Side-chain choices in a minibinder for an archaeal Sm protein

The target is an Sm domain-containing protein from Nanoarchaeota. Its binding site consists mainly of β-strands and the loops beside them.

Target sequence: MDIVRPLDIITQSKGKEIIVEMKNGKQYRGKLVASDVHPNMVLEDVTELDTNKKLPWIFLRGDNISVIKPAE

Starting binder, 91 residues: DLLTMLRNARRRFRSGELSVNEAKSALRKALREFKKIIRAIQRDEDPGYSEEDILTAMRDISRVIWDIAAKEGRTVIVVIDGDRVSLINLN

A model of the two together, with the target as the first chain:
């Protein structure tokens, strides 16, 4: 996982758009703005893909994450 | 400070001193502060915390979420919308 380094994304001020699939199958697309090694994550400008619901800012626990992939 | 707030909330929740709702309230307050830290970094401003302390806060936030979720038998994400902080069940 190329971007799961402590605070690299925060210190760069440049979030990559990613898709995160949770262990329950829910998928979120958003800008990665913070992560740690676990990997806990903060995403901004998020869309929940199956409902198209917009979420301005979410904190995801790493233990609930199944797959992380680039949105492009 | 944010770290002391998180550590005290976690200790008091795990000991039974805090109810689930009190722990959620403490978590909401901590997440509002954490969002401000992220925003400051994004704006190239002083976040008021070292990188090490920010990483520690992120880990401690995750642990409080886990403690609450374990007590309720749920898996949780946190959503922030302006001043509102919501805990959303993933189950």
């Amino acid at each position: 996982m190329d971007i799961v380094r402590p605070l690299d994304i925060i210190t760069q001020s440049k979030g990559k758009e990613i898709i995160v699939e949770m262990k329950n199958g829910k998928q979120y697309r958003g800008k990665l703005v913070a992560s740690d090694v676990h990997p806990n994550m903060v995403l901004e400008d998020v869309t929940e893909l199956d409902t198209n619901k917009k979420l301005p800012w979410i904190f995801l626990r790493g233990d609930n994450i199944s797959v992380i992939k680039p949105a492009e | 400070d944010l770290l002391t707030m998180l550590r005290n909330a976690r200790r008091r929740f795990r000991s039974g001193e805090l109810s689930v709702n009190e722990a959620k309230s403490a978590l909401r307050k901590a997440l509002r502060e954490f969002k401000k830290i992220i925003r400051a970094i994004q704006r190239d401003e002083d976040p008021g915390y070292s990188e090490e302390d920010i990483l520690t806060a992120m880990r401690d936030i995750s642990r409080v979420i886990w403690d609450i979720a374990a007590k309720e038998g749920r898996t949780v994400i946190v959503v922030i919308d302006g001043d509102r902080v919501s805990l959303i069940n993933l189950n």

The binder's first strand pairs with the backbone of target Trp57 and Phe59, while its second and third helices supply side-chain contacts. All structures and effects described here are computed from models of the interface, not measured. Each mutant is made from and compared with the reference, the best design so far.

1. Glutamine in place of binder Ser62, with tyrosine in place of Asp81, is predicted to bind far worse. Ser62, in the third helix, hydrogen-bonds to target Asn40 and Arg61, and Asp81 lies against target Pro56. Either larger side chain may fit poorly, but the mutant cannot be placed reliably on the target.

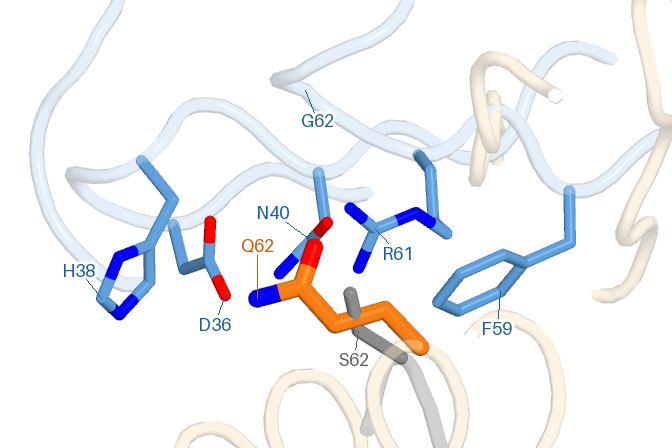
Glutamine (orange) in place of Ser62 (gray), overlaid on the reference pose, with target residues in blue, including Asn40, Phe59 and Arg61. Dashes in these pictures mark polar contacts in a single prediction; a bond that most other predictions lack is treated as absent in the text.

2. Serine in place of Leu31 and valine in place of Ile80 make a mutant far inferior by the score. Leu31 only grazes target Phe59, whereas Ile80 meets target Trp57 through both packing and a backbone hydrogen bond. Both substitutions remove nonpolar surface, a possible cause, although the new contacts are uncertain.

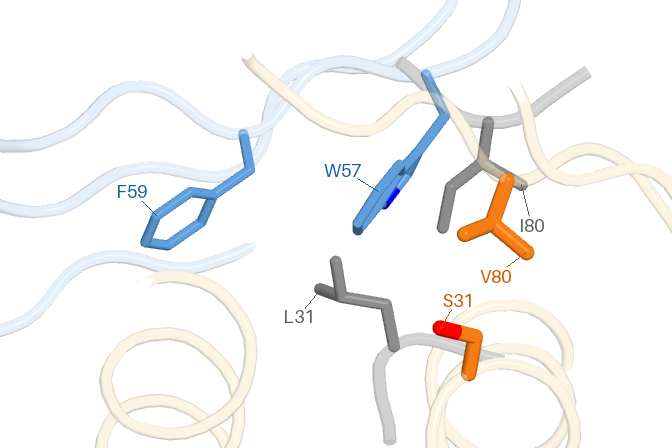
Serine in place of Leu31 and valine in place of Ile80, with target Trp57 and Phe59.

3. Glutamate in place of Leu31 is predicted to impair binding. No dependable complex emerges, and the leucine's faint contact with target Phe59 explains little. A polar residue here may disturb the packing of the binder's second helix.

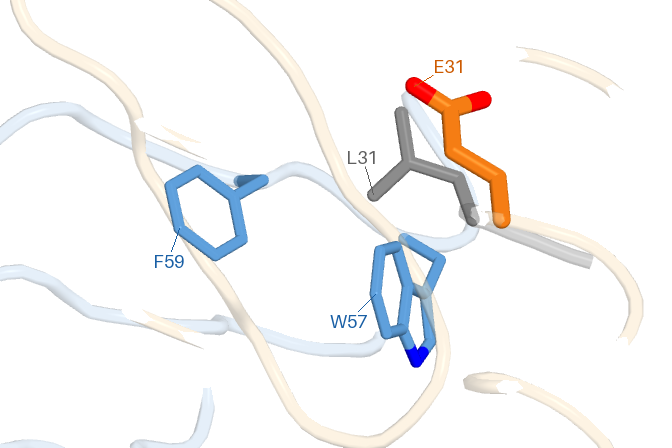
Glutamate in place of Leu31, overlaid on the reference pose near target Trp57 and Phe59.

4. With isoleucine in place of Met58, the binder is less likely to bind, by the model. Methionine reaches from the third helix to target Ala34, Ser35, Asn40 and Met41. A shorter, branched side chain may lose that reach without offering anything in exchange, though its placement is unresolved.

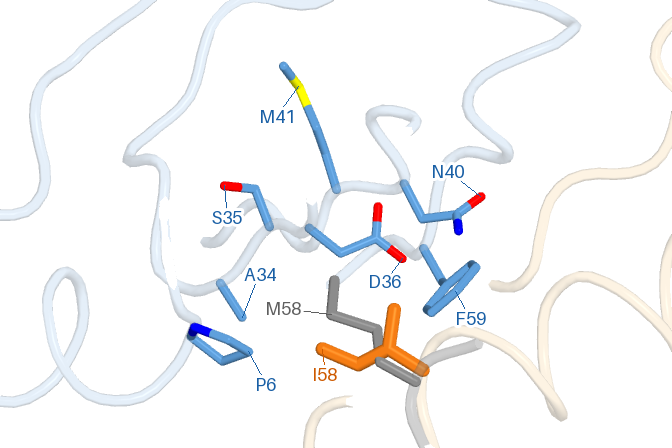
Isoleucine in place of Met58, with target Ala34, Ser35, Asn40 and Met41.

5. Valine in place of Ile61, together with leucine in place of Asn91, is predicted to impair binding greatly. Ile61 rests on target Phe59, while the terminal Asn91 has no consistent partner. Weaker packing against the ring is plausible, but the complex is uncertain and neither substitution is tested alone.

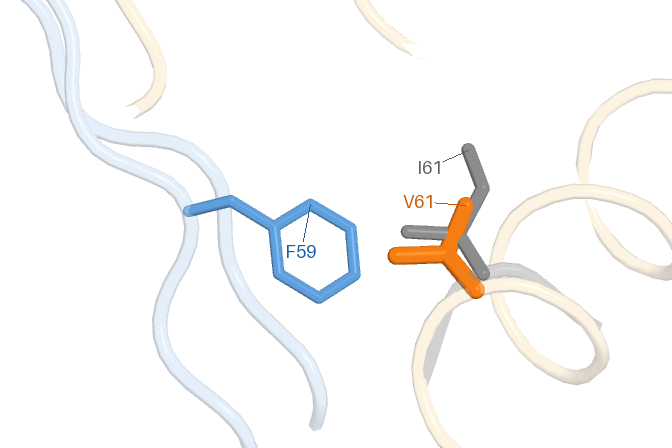
Valine in place of Ile61, overlaid on the reference pose beside target Phe59.

6. Glutamine in place of Ser62 and tyrosine in place of Val78 are predicted to make binding far worse. Val78 forms a backbone hydrogen bond with target Phe59, and the mutant has no trustworthy orientation. Sharing Gln62 with mutant 1 casts suspicion on that residue without isolating it.

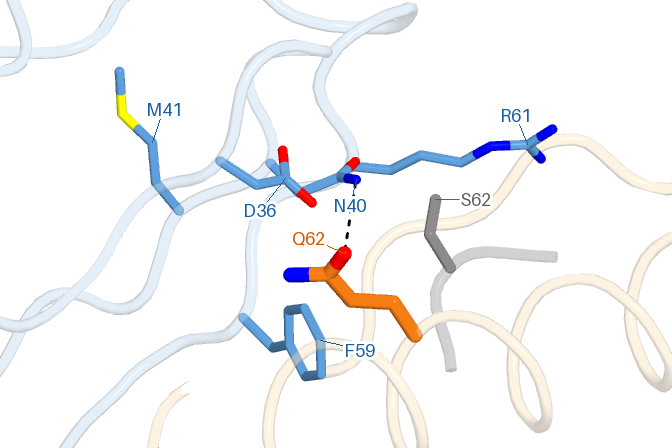
Glutamine in place of Ser62, with target Asn40, Phe59 and Arg61.

7. The mutant with phenylalanine in place of both Trp66 and Ile80 is inferior by the score. In the reference, Trp66 lies against target Arg61 and Ile80 against target Trp57. Keeping both positions nonpolar appears insufficient, but the new geometry is too uncertain to show why.

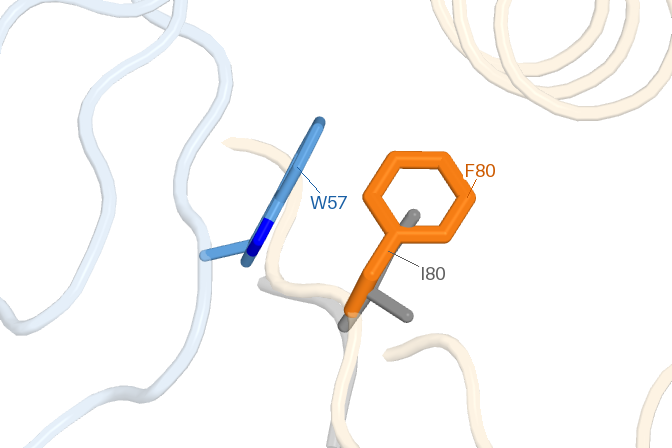
Phenylalanine in place of Ile80, beside target Trp57.

8. Tyrosine in place of Ile77 leaves predicted binding about the same. This strand position exchanges packing against target Leu60 for a glancing contact with Phe59. Elsewhere, binder Leu31 settles against target Phe59 and binder Ile38 against target Val42, perhaps compensating. The starting design remains the reference.

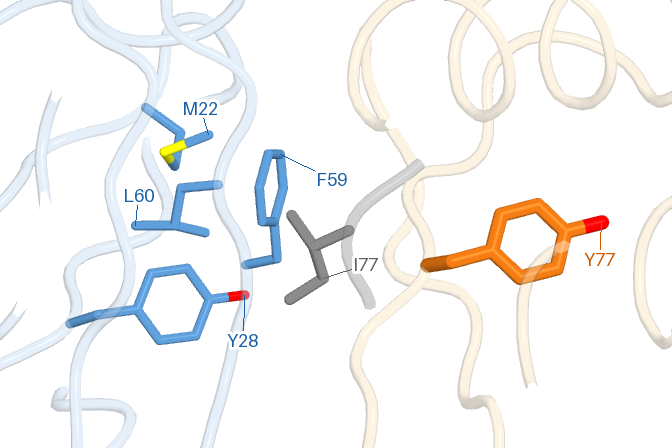
Tyrosine in place of Ile77, with target Met22, Tyr28, Phe59 and Leu60.

9. Valine in place of Ile61 and lysine in place of Ile65 make binding much less likely, by the model. Both isoleucines touch target Phe59, and Ile65 also meets target Arg61. The pair may reduce cover for the ring and bring like charges together, although no reliable complex confirms this.

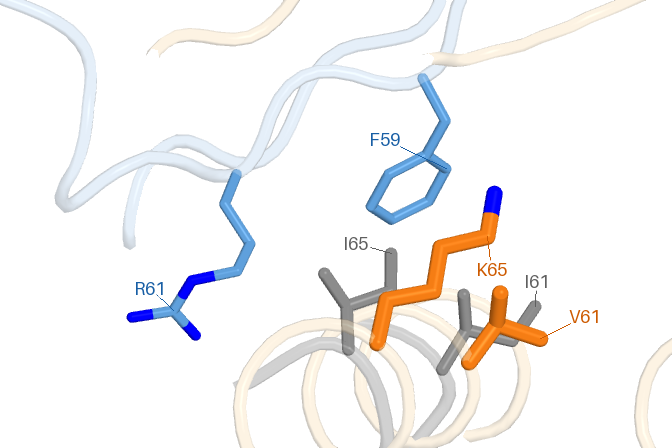
Valine in place of Ile61 and lysine in place of Ile65, overlaid on the reference pose near target Phe59 and Arg61.

10. A binder with glutamate in place of Gln42 and methionine in place of Ile80 is predicted to bind far worse. Gln42 hydrogen-bonds to target Glu44, which another carboxylate could repel. Methionine also lacks the β-branching that suits a strand. The mutant's position is unclear, so either effect may contribute.

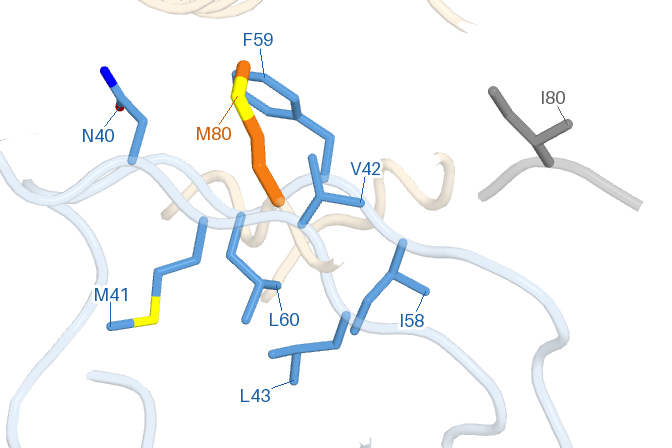
Methionine in place of Ile80, overlaid on the reference pose, with target Val42, Ile58, Phe59 and Leu60.

11. Tyrosine in place of both Met58 and Val78 is markedly inferior by the score. Rigid rings may crowd the methionine's site around target Asn40 and Met41, or the strand pairing at target Phe59. The model gives no firm arrangement to distinguish these possibilities.

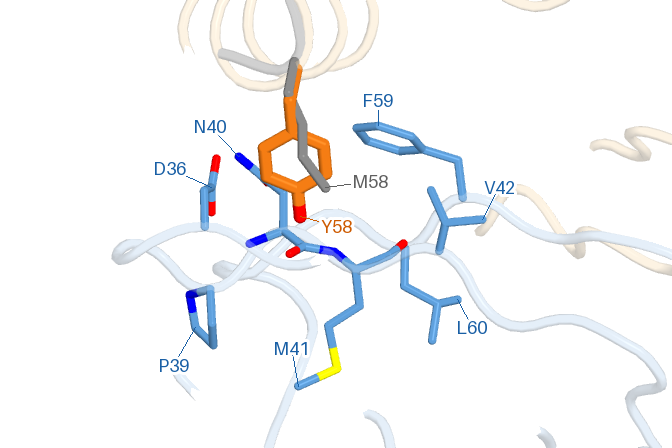
Tyrosine in place of Met58, overlaid on the reference pose near target Asn40, Met41 and Phe59.

12. Phenylalanine in place of Leu55, with lysine in place of Met58, is predicted to bind far better. The binder shifts on the target. Position 55 leaves target Pro6 and Leu7 for Val33, Ala34 and Val42, a nonpolar patch that plausibly suits an aromatic ring. Lys58 gives up the methionine's contacts and merely brushes target Trp57.
Binder Trp66 gains target Asn40, Phe59 and Leu60, while binder Lys35, Gln42 and Ile61 lose target Trp57, Glu44 and Phe59, respectively. The credit cannot be divided, and both substitutions enter the reference.

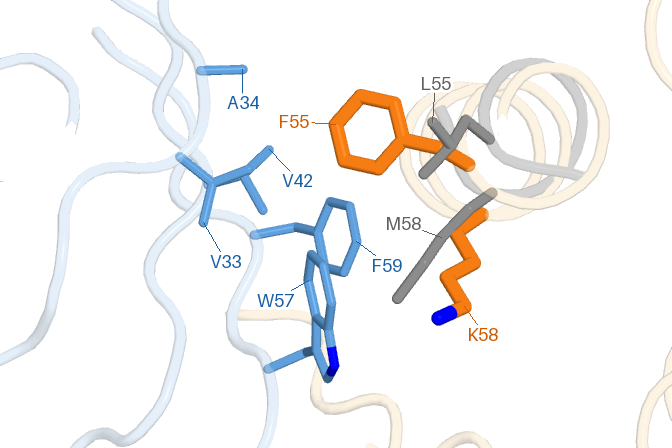
Phenylalanine in place of Leu55 and lysine in place of Met58, with the old binder overlaid on the new pose near target Val33, Ala34, Val42 and Trp57.

13. Alanine in place of Thr75 is predicted to improve binding. This loop position now only skims target Asn64, against which threonine rested, and binder Leu90 gains contact with target Met22. The smaller side chain may let the neighboring region settle closer. Ala75 is carried forward.

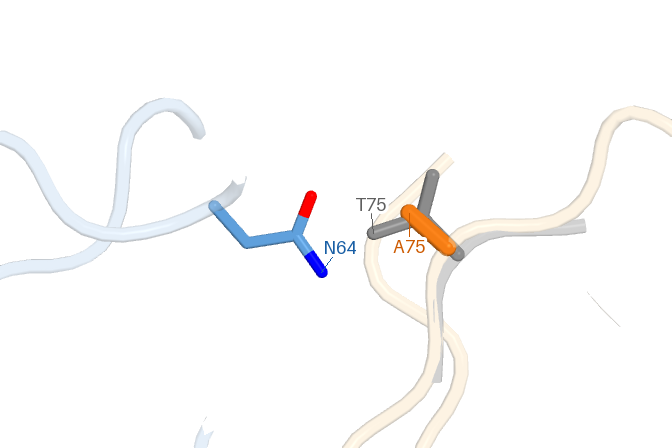
Alanine in place of Thr75, beside target Asn64.

14. With leucine in place of Ser62 and phenylalanine in place of Ile80, binding is far less likely, by the model. Position 62 still touches target Phe59. Position 80 keeps its backbone bond to target Trp57, but its packing moves from Phe59 to Trp57. Binder Phe55 loses target Val33, Ala34 and Val42, suggesting that added bulk displaces the helix. The reference is unchanged.

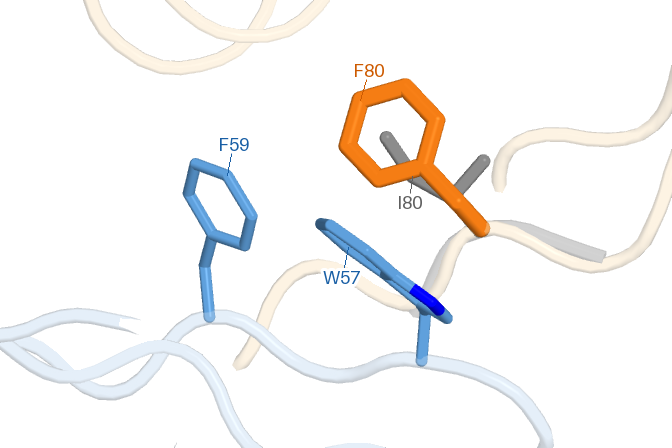
Phenylalanine in place of Ile80, with target Trp57 and Phe59.

15. Tryptophan in place of Arg59 and threonine in place of Trp66 give a mutant superior by the score. The arginine hardly reaches target Phe59, whereas the broad indole spans target Ala34, Ser35, Asp36, Asn40, Met41, Val42 and Phe59. Thr66 gives up target Asn40 and Leu60 but keeps Phe59 and Arg61, adding a hydrogen bond to the latter. Binder Asp67 gains a salt bridge to the same arginine. Moving bulk along the helix may let both packing and polar contacts improve. Both substitutions join the reference.

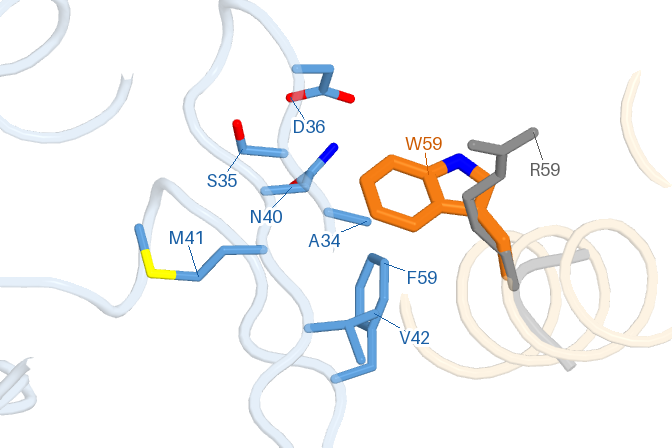
Tryptophan in place of Arg59, with target Ala34, Ser35, Asp36, Asn40, Met41, Val42 and Phe59.

16. Leucine in place of Ser62, on its own, is predicted to impair binding severely. Leucine keeps the contact with target Phe59 and adds Trp57, yet binder Phe55 loses target Val33 and Val42, and binder Arg63 loses its salt bridge to target Asp36. The larger residue probably wedges the helix away, which could also account for mutant 14. Serine stays.

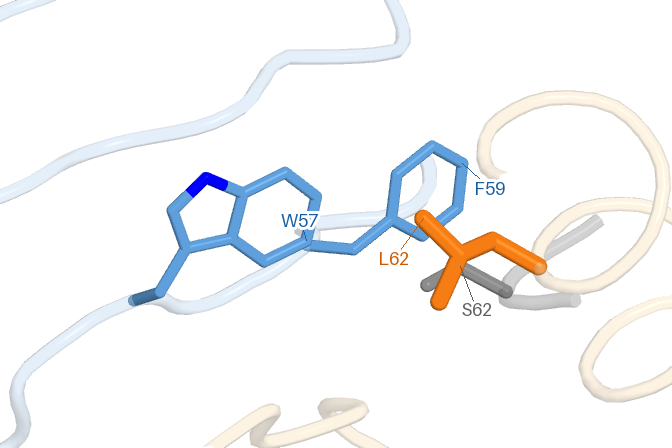
Leucine in place of Ser62, with target Trp57 and Phe59.

The best design overall is mutant 15, which carries Phe55, Lys58, Trp59, Thr66 and Ala75 and is predicted to bind far better than the start.

Final sequence: DLLTMLRNARRRFRSGELSVNEAKSALRKALREFKKIIRAIQRDEDPGYSEEDIFTAKWDISRVITDIAAKEGRAVIVVIDGDRVSLINLN

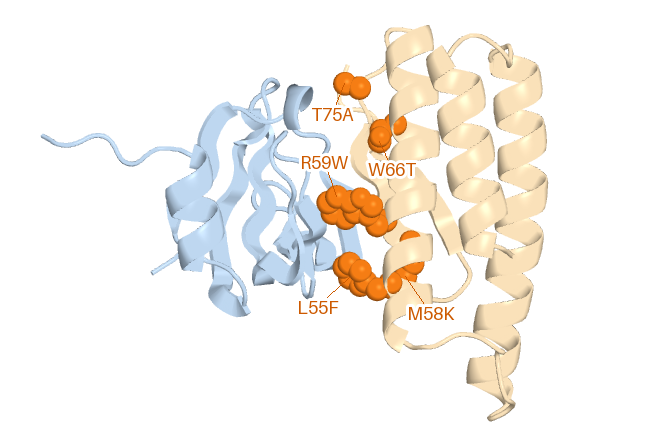
The final complex, with the target pale blue, the binder pale orange and side chains that differ from the start as orange spheres.

The predictions favor a binder that combines strand pairing with a closely seated helix. On the strand, Val78 and Ile80 bond to the backbone of target Phe59 and Trp57, and nonpolar Ile77 lies against target Met22, Tyr28, Ile58 and Leu60. In the loops, a small residue is preferred at 75, while Leu90 contacts target Met22, Asn24 and Asn64.

On the helix, the favored combination has aromatic residues at 55 and 59 covering the patch around target Ala34 and Val42, and a small serine at 62 against target Phe59. Polar residues match the target's charges: binder Arg63 meets Asp36, and binder Thr66 and Asp67 meet Arg61.

The predictions argue against bulk at binder position 62 and, in the starting pose, glutamate at 31 or isoleucine at 58. Replacing Ile61, Val78 or Ile80 also fares poorly, though only paired substitutions support that caution.